Computational redesign of a minibinder against a Lokiarchaeal ferredoxin-type protein

The target is the 4Fe-4S ferredoxin-type domain-containing protein from Candidatus Lokiarchaeota.

Target sequence: MTIINVMVPFRLIKQIDDYSRIINEILKHDISFNILKFSTSSGGINLLLDVPESKIDTITTSLRKNDIYVNRKGRVLVDEDLCINCGACVSLCPTDALHFRDDDSVQFKEDKCIGCLICIDSCPRGAIEESK

Starting binder sequence: SSKEEKAKRRMEEAMEKFAKAVNAANSVLKKNPDDPGAKKKYKKDVLKAFQEMVRAFREALDELS

The structures and outcomes below were all computed, and no experiment has yet tested any of these effects.

Trial 1. The mutations were Met15Ile and Asn23Tyr on binder helix 1 and Leu47His on helix 2. The triple variant's predicted affinity for the target was maintained, at about the level of the parent sequence, which here was the starting design. Ile15 kept Met15's contacts with target Phe38 and Ile45 but lost Ser39. Asn23 had packed on target Asn34 and hydrogen-bonded to the backbone of Ile35; Tyr23 only grazed Asn34. His47 exchanged packing on Ser20 and Asn24 for a hydrogen bond to Ser20 and contact with Ile23. The new contacts may roughly have offset the lost ones. The parent sequence was kept.

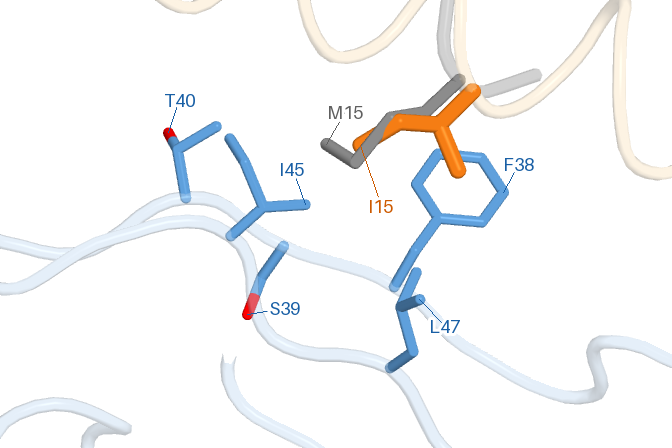
Close-up of Met15Ile, with the old side chain gray, the new one orange and target residues Phe38, Ser39, Thr40, Ile45 and Leu47 blue. In every panel, a dashed line is a polar contact in that particular model; the text counts only contacts that most of the models share.

Trial 2. This variant carried Ala19Val on helix 1 and Tyr42Asn on helix 2. Its predicted affinity was decreased relative to the parent sequence, which stayed in place. Ala19 had sat against target Ile35 and Phe38, while Tyr42 had packed on Ser32 and hydrogen-bonded to the backbone of Phe33. Neither replacement was placed reliably by the model. Asn has no aromatic ring with which to cover the Ser32 loop, which may have contributed, but the two mutations were not separated.

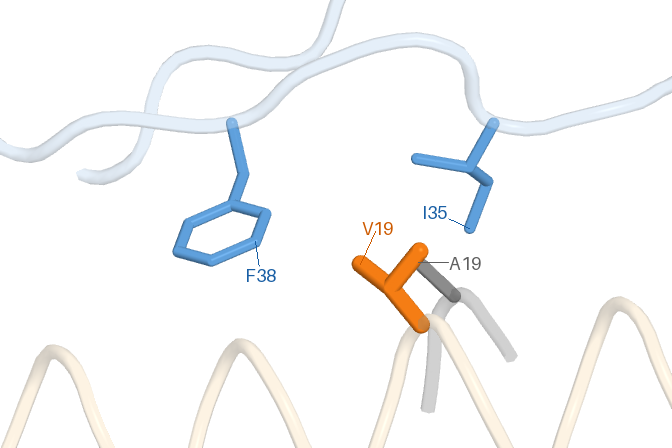
Close-up of Ala19Val beside target residues Ile35 and Phe38.

Trial 3. For Met15Gln on helix 1 combined with Phe50Ile on helix 2, binding to the target was predicted to be lower, and the parent sequence was retained. Met15 had packed on target Phe38, Ser39 and Ile45, and Phe50 on Tyr19 and Ile23. The new contacts could not be modelled with confidence. A plausible reason is that polar Gln suits the apolar surface of Phe38 and Ile45 less well than Met does, though the loss of the aromatic ring at position 50 could equally have mattered.

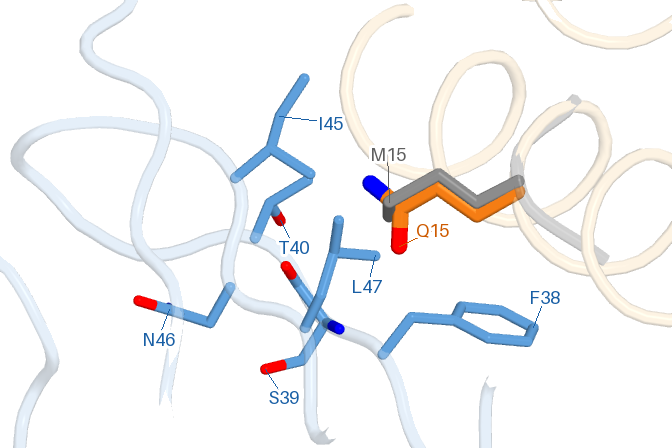
Close-up of Met15Gln, laid onto the earlier design's pose, near target residues Phe38, Ser39, Thr40, Ile45, Asn46 and Leu47.

Trial 4. When Asn26Ser on helix 1 and Val54Met on helix 2 were introduced, the complex with the target was predicted to be tighter. Asn26 had hydrogen-bonded to target Asn34; Ser26 instead hydrogen-bonded to the backbone of Phe33. Val54 had touched only Tyr19, whereas the longer Met54 reached both Tyr19 and Ile13. That extra apolar contact may have helped, but the trial does not divide the gain between the two mutations. Both were carried forward, so the parent sequence now had Ser26 and Met54.

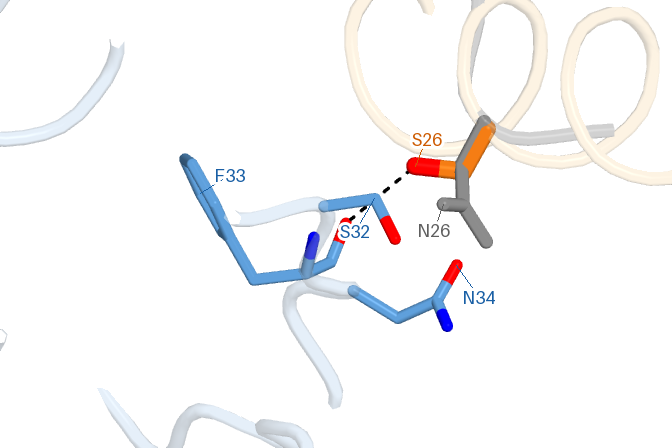
Close-up of Asn26Ser with target residues Ser32, Phe33 and Asn34.

Trial 5. The mutations were Ser26Gln on helix 1 and Arg58Lys on helix 2. The variant's predicted affinity for the target was maintained, and the parent sequence did not change. Gln26 gave up the hydrogen bond to the Phe33 backbone but packed on Phe33 and hydrogen-bonded to Asn34. Arg58 had hydrogen-bonded to the backbones of target Lys14 and Ile16 and to Tyr19. Lys58 kept the Ile16 bond, packed on Tyr19 and formed a salt bridge with Asp17. Retaining a positive charge at position 58 probably helped to preserve the interaction.

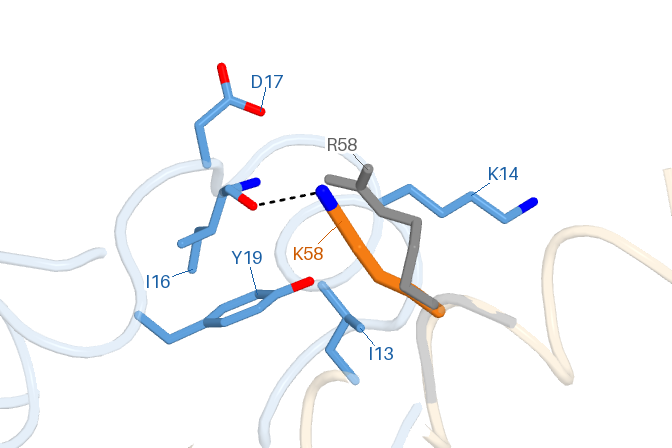
Close-up of Arg58Lys near target residues Ile13, Lys14, Ile16, Asp17 and Tyr19.

Trial 6. Here Met15Arg was paired with Lys20Arg, both on helix 1. The variant's affinity was predicted to be markedly decreased relative to the parent sequence, which was kept. Met15 had packed on target Phe38, Ser39 and Ile45, while Lys20 had no steady partner on the target. Neither Arg was placed confidently. Because Lys20Arg preserves charge at a site without target contacts, the exchange of an apolar side chain for a charged one at position 15 is the likelier source of trouble in this background, though that was not isolated.

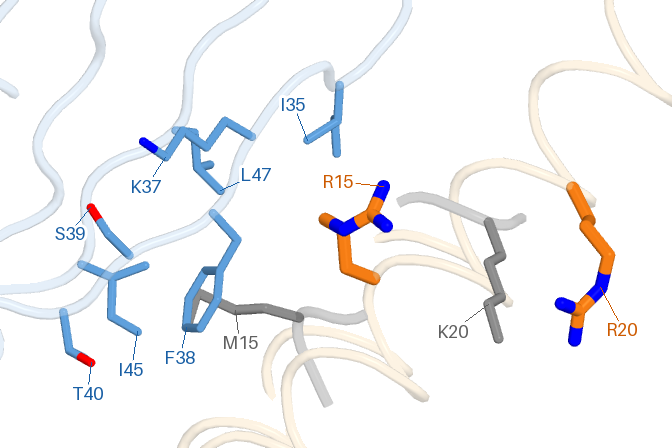
Close-up of Met15Arg and Lys20Arg with target residues Ile35, Lys37, Phe38, Ser39, Thr40, Ile45 and Leu47.

Trial 7. For Met15Gln and Lys30Gln on helix 1 together with Arg58Met on helix 2, binding was predicted to be much lower, and the parent sequence remained. Met15 had packed on target Phe38, Ser39 and Ile45; Lys30 had only brushed Asn34; and Arg58 had hydrogen-bonded to Tyr19 and to the backbones of Lys14 and Ile16. None of the replacements was modelled reliably. Met cannot supply the charge or the hydrogen bonds of Arg, which may explain part of the loss, but three changes were made at once.

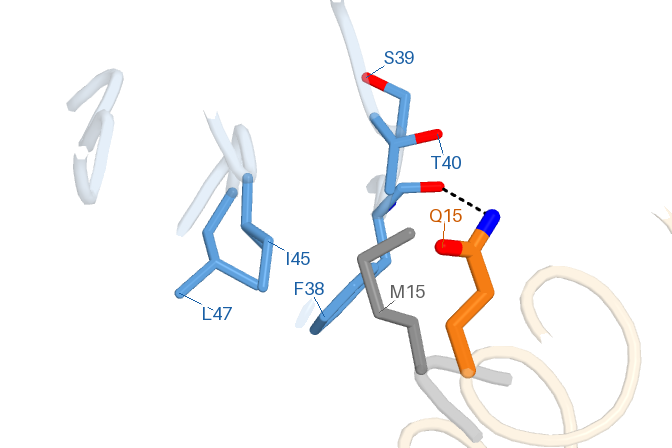
Close-up of Met15Gln near target residues Phe38, Ser39, Thr40, Ile45 and Leu47.

Trial 8. When Ala56Leu and Phe57Met, neighbors on helix 2, were introduced, the complex was predicted to be tighter. Position 56 had no steady target contact before or after the change. Phe57 had packed on target Ile13 and Ile45, and Met57 kept only Ile45. The listed contacts therefore do not explain the improvement, and the two mutations cannot be ranked against each other. Both were carried forward, adding Leu56 and Met57 to the parent sequence.

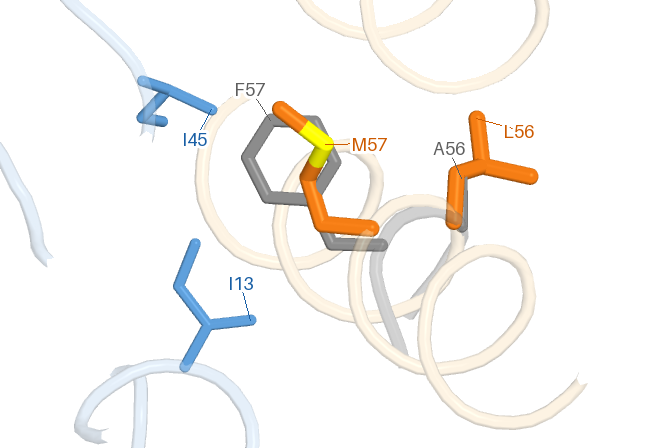
Close-up of Phe57Met and Ala56Leu with target residues Ile13 and Ile45.

Trial 9. The mutations were Glu12Asp on helix 1 and Met54Gln on helix 2. The variant's predicted affinity was maintained, leaving the parent sequence as it was. Asp12 kept Glu12's hydrogen bond to target Thr40. Met54 had packed on Ile13 and Tyr19; Gln54 still touched Tyr19 and hydrogen-bonded to the backbones of Ile13 and Ile16. Elsewhere, binder Lys8 gained a hydrogen bond to Thr40, while Tyr42 lost its contact with Leu27 and Val46 its contact with Ile23. Polar contacts appear to have compensated for the apolar packing lost at position 54.

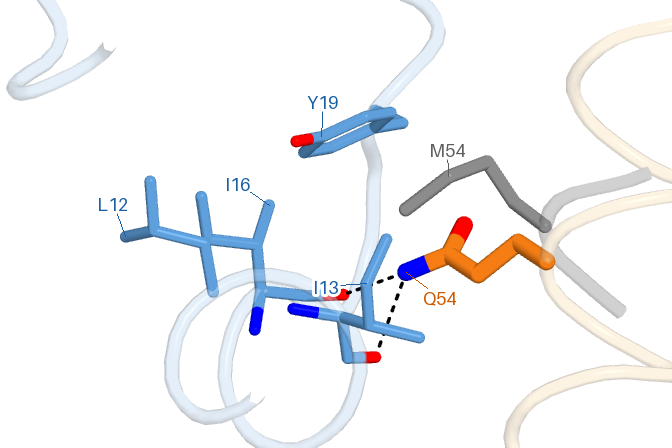
Close-up of Met54Gln near target residues Leu12, Ile13, Ile16 and Tyr19.

Trial 10. This variant combined Lys8Arg and Glu12Asp on helix 1 with Phe50Leu on helix 2. Its affinity was predicted to be matched to that of the parent sequence, which was retained. The binder shifted on the target. Position 8, previously at the edge of Thr40, lost that contact, and Asp12 lost the hydrogen bond Glu12 had made to Thr40. Leu50 kept Ile23 and exchanged Tyr19 for Ser20. Binder Phe18 gained Ile23 and Phe38, but Met15 lost Ser39 and Ile45. New apolar contacts may have balanced those losses.

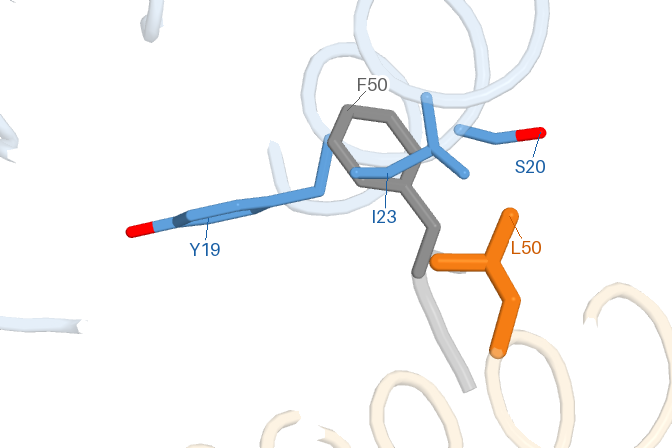
Close-up of Phe50Leu with target residues Tyr19, Ser20 and Ile23.

Trial 11. For Leu29Glu on helix 1 with Leu47Asp and Arg58Ser on helix 2, binding was predicted to be much lower, so the parent sequence stayed. Leu29 had lightly touched target Ser32, Leu47 had packed on Ser20, and Arg58 had hydrogen-bonded to Tyr19 and to the backbones of Lys14 and Ile16. The variant's contacts were not resolved with confidence. Ser is shorter than Arg and uncharged, so it probably could not replace Arg58's interactions; the two new acidic residues may also have contributed.

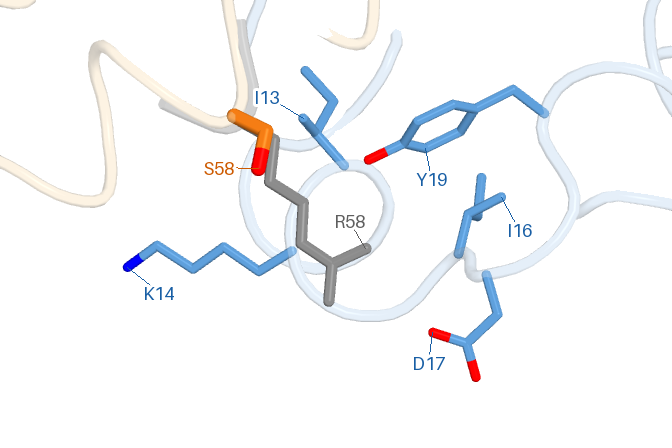
Close-up of Arg58Ser, laid onto the earlier design's pose, near target residues Ile13, Lys14, Ile16, Asp17 and Tyr19.

Trial 12. When Met15Trp on helix 1 and Lys39Asn on helix 2 were introduced, the complex was predicted to be much weaker, and the parent sequence was kept. Met15 had packed on target Phe38, Ser39 and Ile45, and Lys39 had made marginal contact with Asp30. Neither new side chain had a dependable modelled position. Trp is considerably bulkier than Met and may not have fitted here, while Asn lacks the positive charge that Lys presents near Asp30. The trial does not distinguish these possibilities.

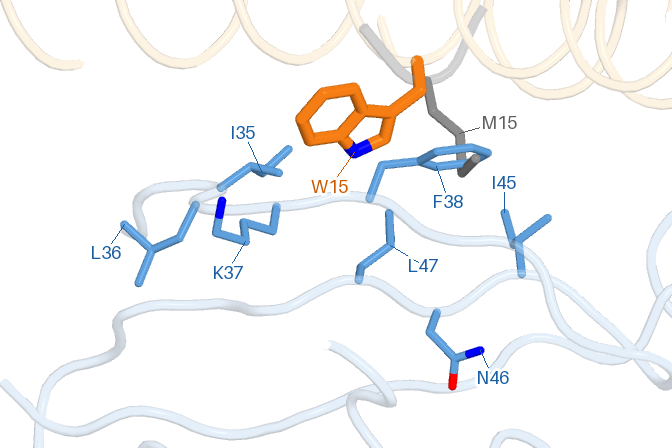
Close-up of Met15Trp with target residues Ile35, Leu36, Lys37, Phe38, Ile45, Asn46 and Leu47.

Trial 13. The mutations were Met15Arg and Leu29Arg on helix 1 and Phe50Leu on helix 2. The variant's predicted affinity for the target increased by a large margin. The binder's pose shifted. Arg15 packed on target Phe38 and hydrogen-bonded to its backbone, giving up Ser39 and Ile45. Leu29 had barely met Ser32, whereas Arg29 formed a salt bridge with Asp30. Leu50 kept Tyr19 and Ile23 and added Ser20, and binder Phe18 gained Ile23 and Phe38. Opposite charges at Arg29 and Asp30 offer a plausible partial reason. Arg15 had accompanied a large loss in trial 6, so its effect seems to depend on its surroundings. All three mutations were carried forward together.

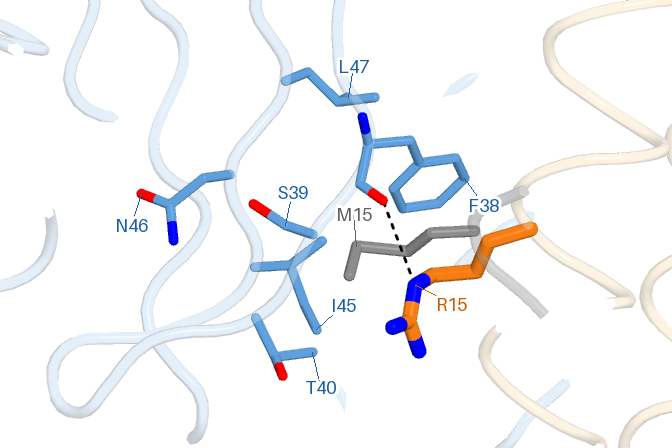
Close-up of Met15Arg with target residues Phe38, Ser39, Thr40, Ile45, Asn46 and Leu47.

Trial 14. This variant carried Leu50Ile and Arg58Gln, both on helix 2. Its affinity was predicted to be greatly decreased relative to the parent sequence, which was retained. Ile50 preserved Leu50's contacts with target Tyr19, Ser20 and Ile23. In the current pose Arg58 packed on Ile16 and formed a salt bridge with Asp17; Gln58 kept only Ile16. Arg15 also lost its hydrogen bond to the Phe38 backbone. The missing charge at position 58 is a reasonable suspect, although Leu50Ile cannot be cleared.

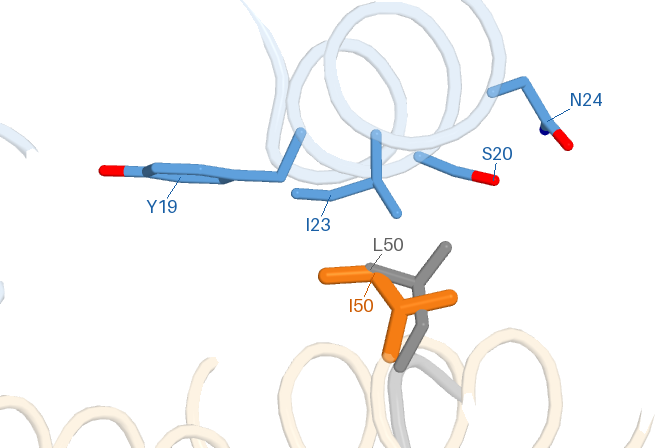
Close-up of Leu50Ile near target residues Tyr19, Ser20, Ile23 and Asn24.

Trial 15. For Asn23Tyr on helix 1 with Val46Glu and Leu47Ile on helix 2, binding was predicted to be much lower, and the parent sequence remained. Asn23 had packed on target Asn34 and hydrogen-bonded to the Ile35 backbone, while Val46 and Leu47 had both packed on Leu27. The model gave no trustworthy placement for the replacements. Setting a charged Glu against apolar Leu27 may have been costly. Asn23Tyr had been tolerated in trial 1 alongside other changes, so it need not be the cause.

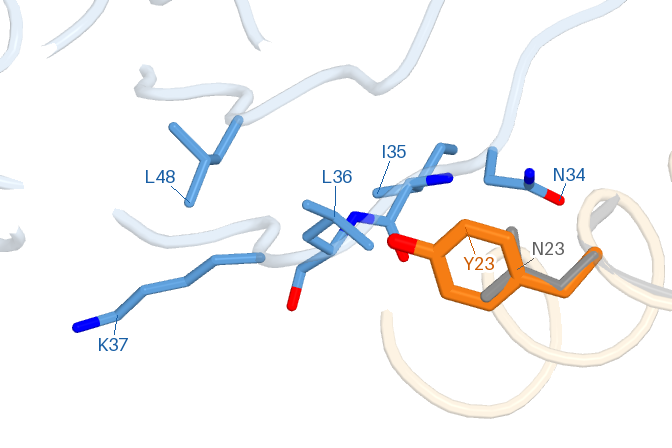
Close-up of Asn23Tyr, laid onto the earlier design's pose, near target residues Asn34, Ile35, Leu36, Lys37 and Leu48.

Trial 16. When Arg15Ser on helix 1 and Tyr42Lys on helix 2 were introduced, the complex was predicted to be much weaker, leaving the parent sequence unchanged. Arg15 had packed on target Phe38 and hydrogen-bonded to its backbone; Tyr42 had packed on Ser32 and hydrogen-bonded to the backbone of Phe33. The replacements' contacts remained uncertain. Small Ser offers less surface to Phe38, and Lys lacks the aromatic ring of Tyr; either difference could underlie the loss.

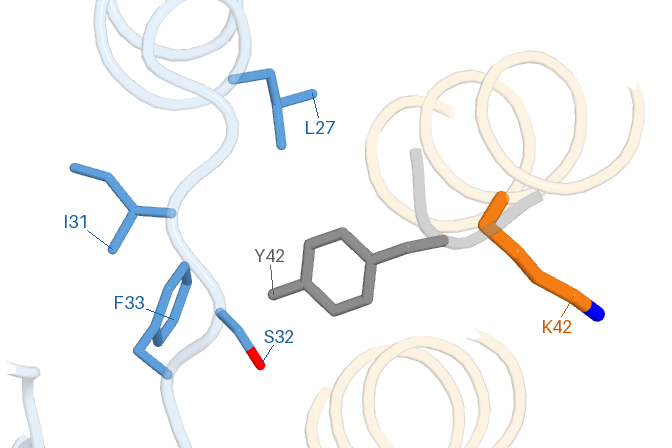
Close-up of Tyr42Lys with target residues Leu27, Ile31, Ser32 and Phe33.

Trial 17. The mutations were Ser2Asn, in the loop before helix 1, and Lys17Glu on helix 1. The variant's predicted affinity was maintained, and the parent sequence was kept. Neither position had a steady target contact before or after mutation. Even the charge reversal at position 17 made little predicted difference, consistent with a site away from the interface.

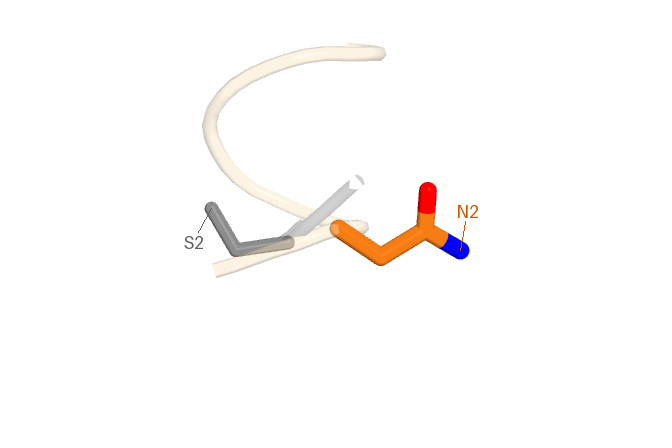
Close-up of Ser2Asn, with no target residue close enough to be drawn.

Trial 18. Here Asn23Glu on helix 1 was combined with Leu50Ala on helix 2. The variant's affinity was predicted to be far below that of the parent sequence, which stayed in place. Asn23 had packed on target Asn34 and hydrogen-bonded to the Ile35 backbone, and Leu50 had packed on Tyr19, Ser20 and Ile23. Neither new residue was modelled confidently. Ala is too small to replace all of Leu's apolar surface, a likely contributor, but the added negative charge at position 23 may also have mattered.

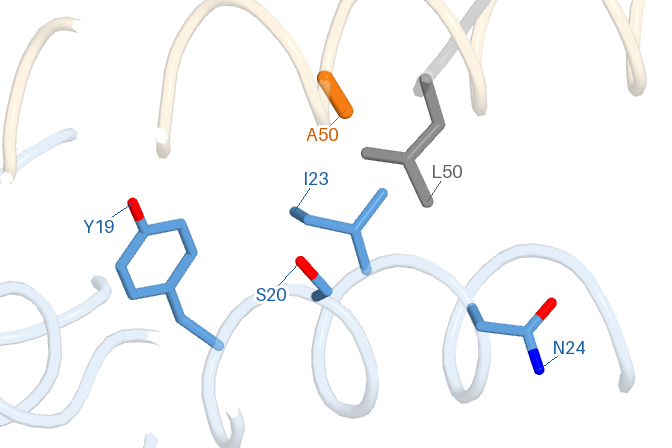
Close-up of Leu50Ala near target residues Tyr19, Ser20, Ile23 and Asn24.

Trial 19. For Ala19Phe on helix 1 with Met54Asn on helix 2, binding was predicted to be much lower, and the parent sequence was retained. Phe19 kept Ala19's contact with target Ile35 and added Phe38. Met54 had packed on Ile16 and Ser20; Asn54 instead touched Asp17 and hydrogen-bonded to Ser20. Arg15 lost its hydrogen bond to the Phe38 backbone, and Arg29 lost its salt bridge with Asp30. Bulky Phe19 may have disturbed the fit of helix 1, but Met54Asn could also have contributed.

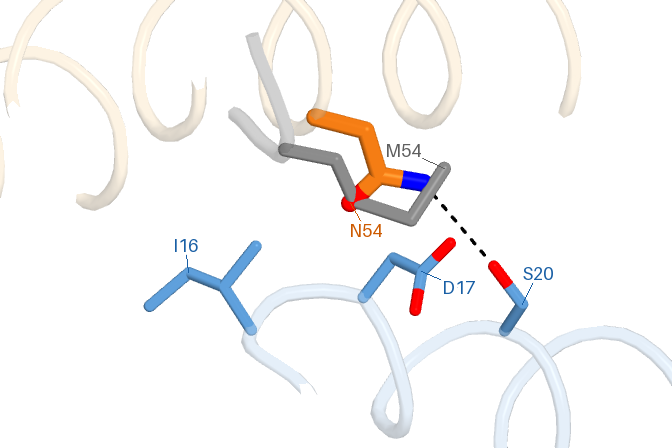
Close-up of Met54Asn with target residues Ile16, Asp17 and Ser20.

The best design overall was the one from trial 13, predicted to bind far better than the starting design. It differs by Met15Arg, Asn26Ser, Leu29Arg, Phe50Leu, Val54Met, Ala56Leu and Phe57Met.

Final binder sequence: SSKEEKAKRRMEEAREKFAKAVNAASSVRKKNPDDPGAKKKYKKDVLKALQEMMRLMREALDELS

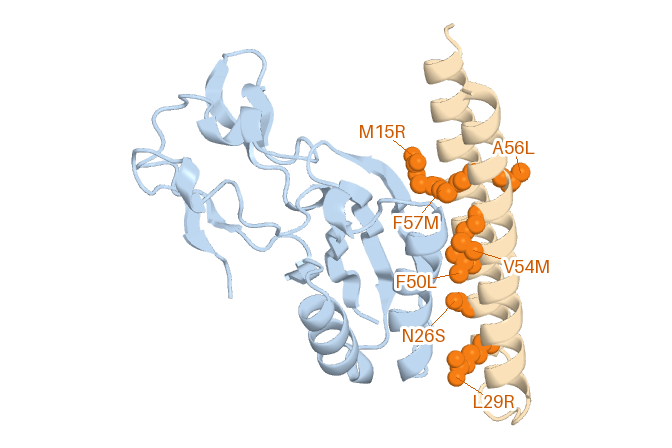
The whole final complex, with the target pale blue, the binder pale orange and the side chains that differ from the start shown as orange spheres.

What this target wants from a binder, as far as the predictions go, is two helices that combine apolar packing with a few well-placed polar and charged contacts. On helix 2, the predictions favor Leu at position 50, against target Tyr19, Ser20 and Ile23; Ile and Ala there appeared only in losing combinations. Met at 54 and 57 adds apolar contact around Ile16, and Gln was tolerated at 54. Val46 and Leu47 cover Leu27, where acidic replacements are best avoided, although they were never tested alone.

Position 58 favors a positive charge near Asp17: Lys held steady in place of Arg, whereas Met, Ser and Gln all came with large predicted losses in combined trials. Arg29 facing Asp30 follows the same charge logic, but its own contribution was not isolated. Tyr42 is worth keeping against Ser32 and the Phe33 backbone, since both combinations that replaced it fared worse.

On helix 1, Ala19 should probably stay small, and Asn23 is the safest choice beside Asn34 and Ile35, though Tyr was tolerated once. Position 15 depends on context. Met and Ile were comparable early on, and Arg accompanied both a large loss and the largest gain, while Gln, Ser and Trp appeared only in losing combinations. Position 26 accepted Ser or Gln. Sites without target contact, such as 2 and 17, offer little predicted leverage.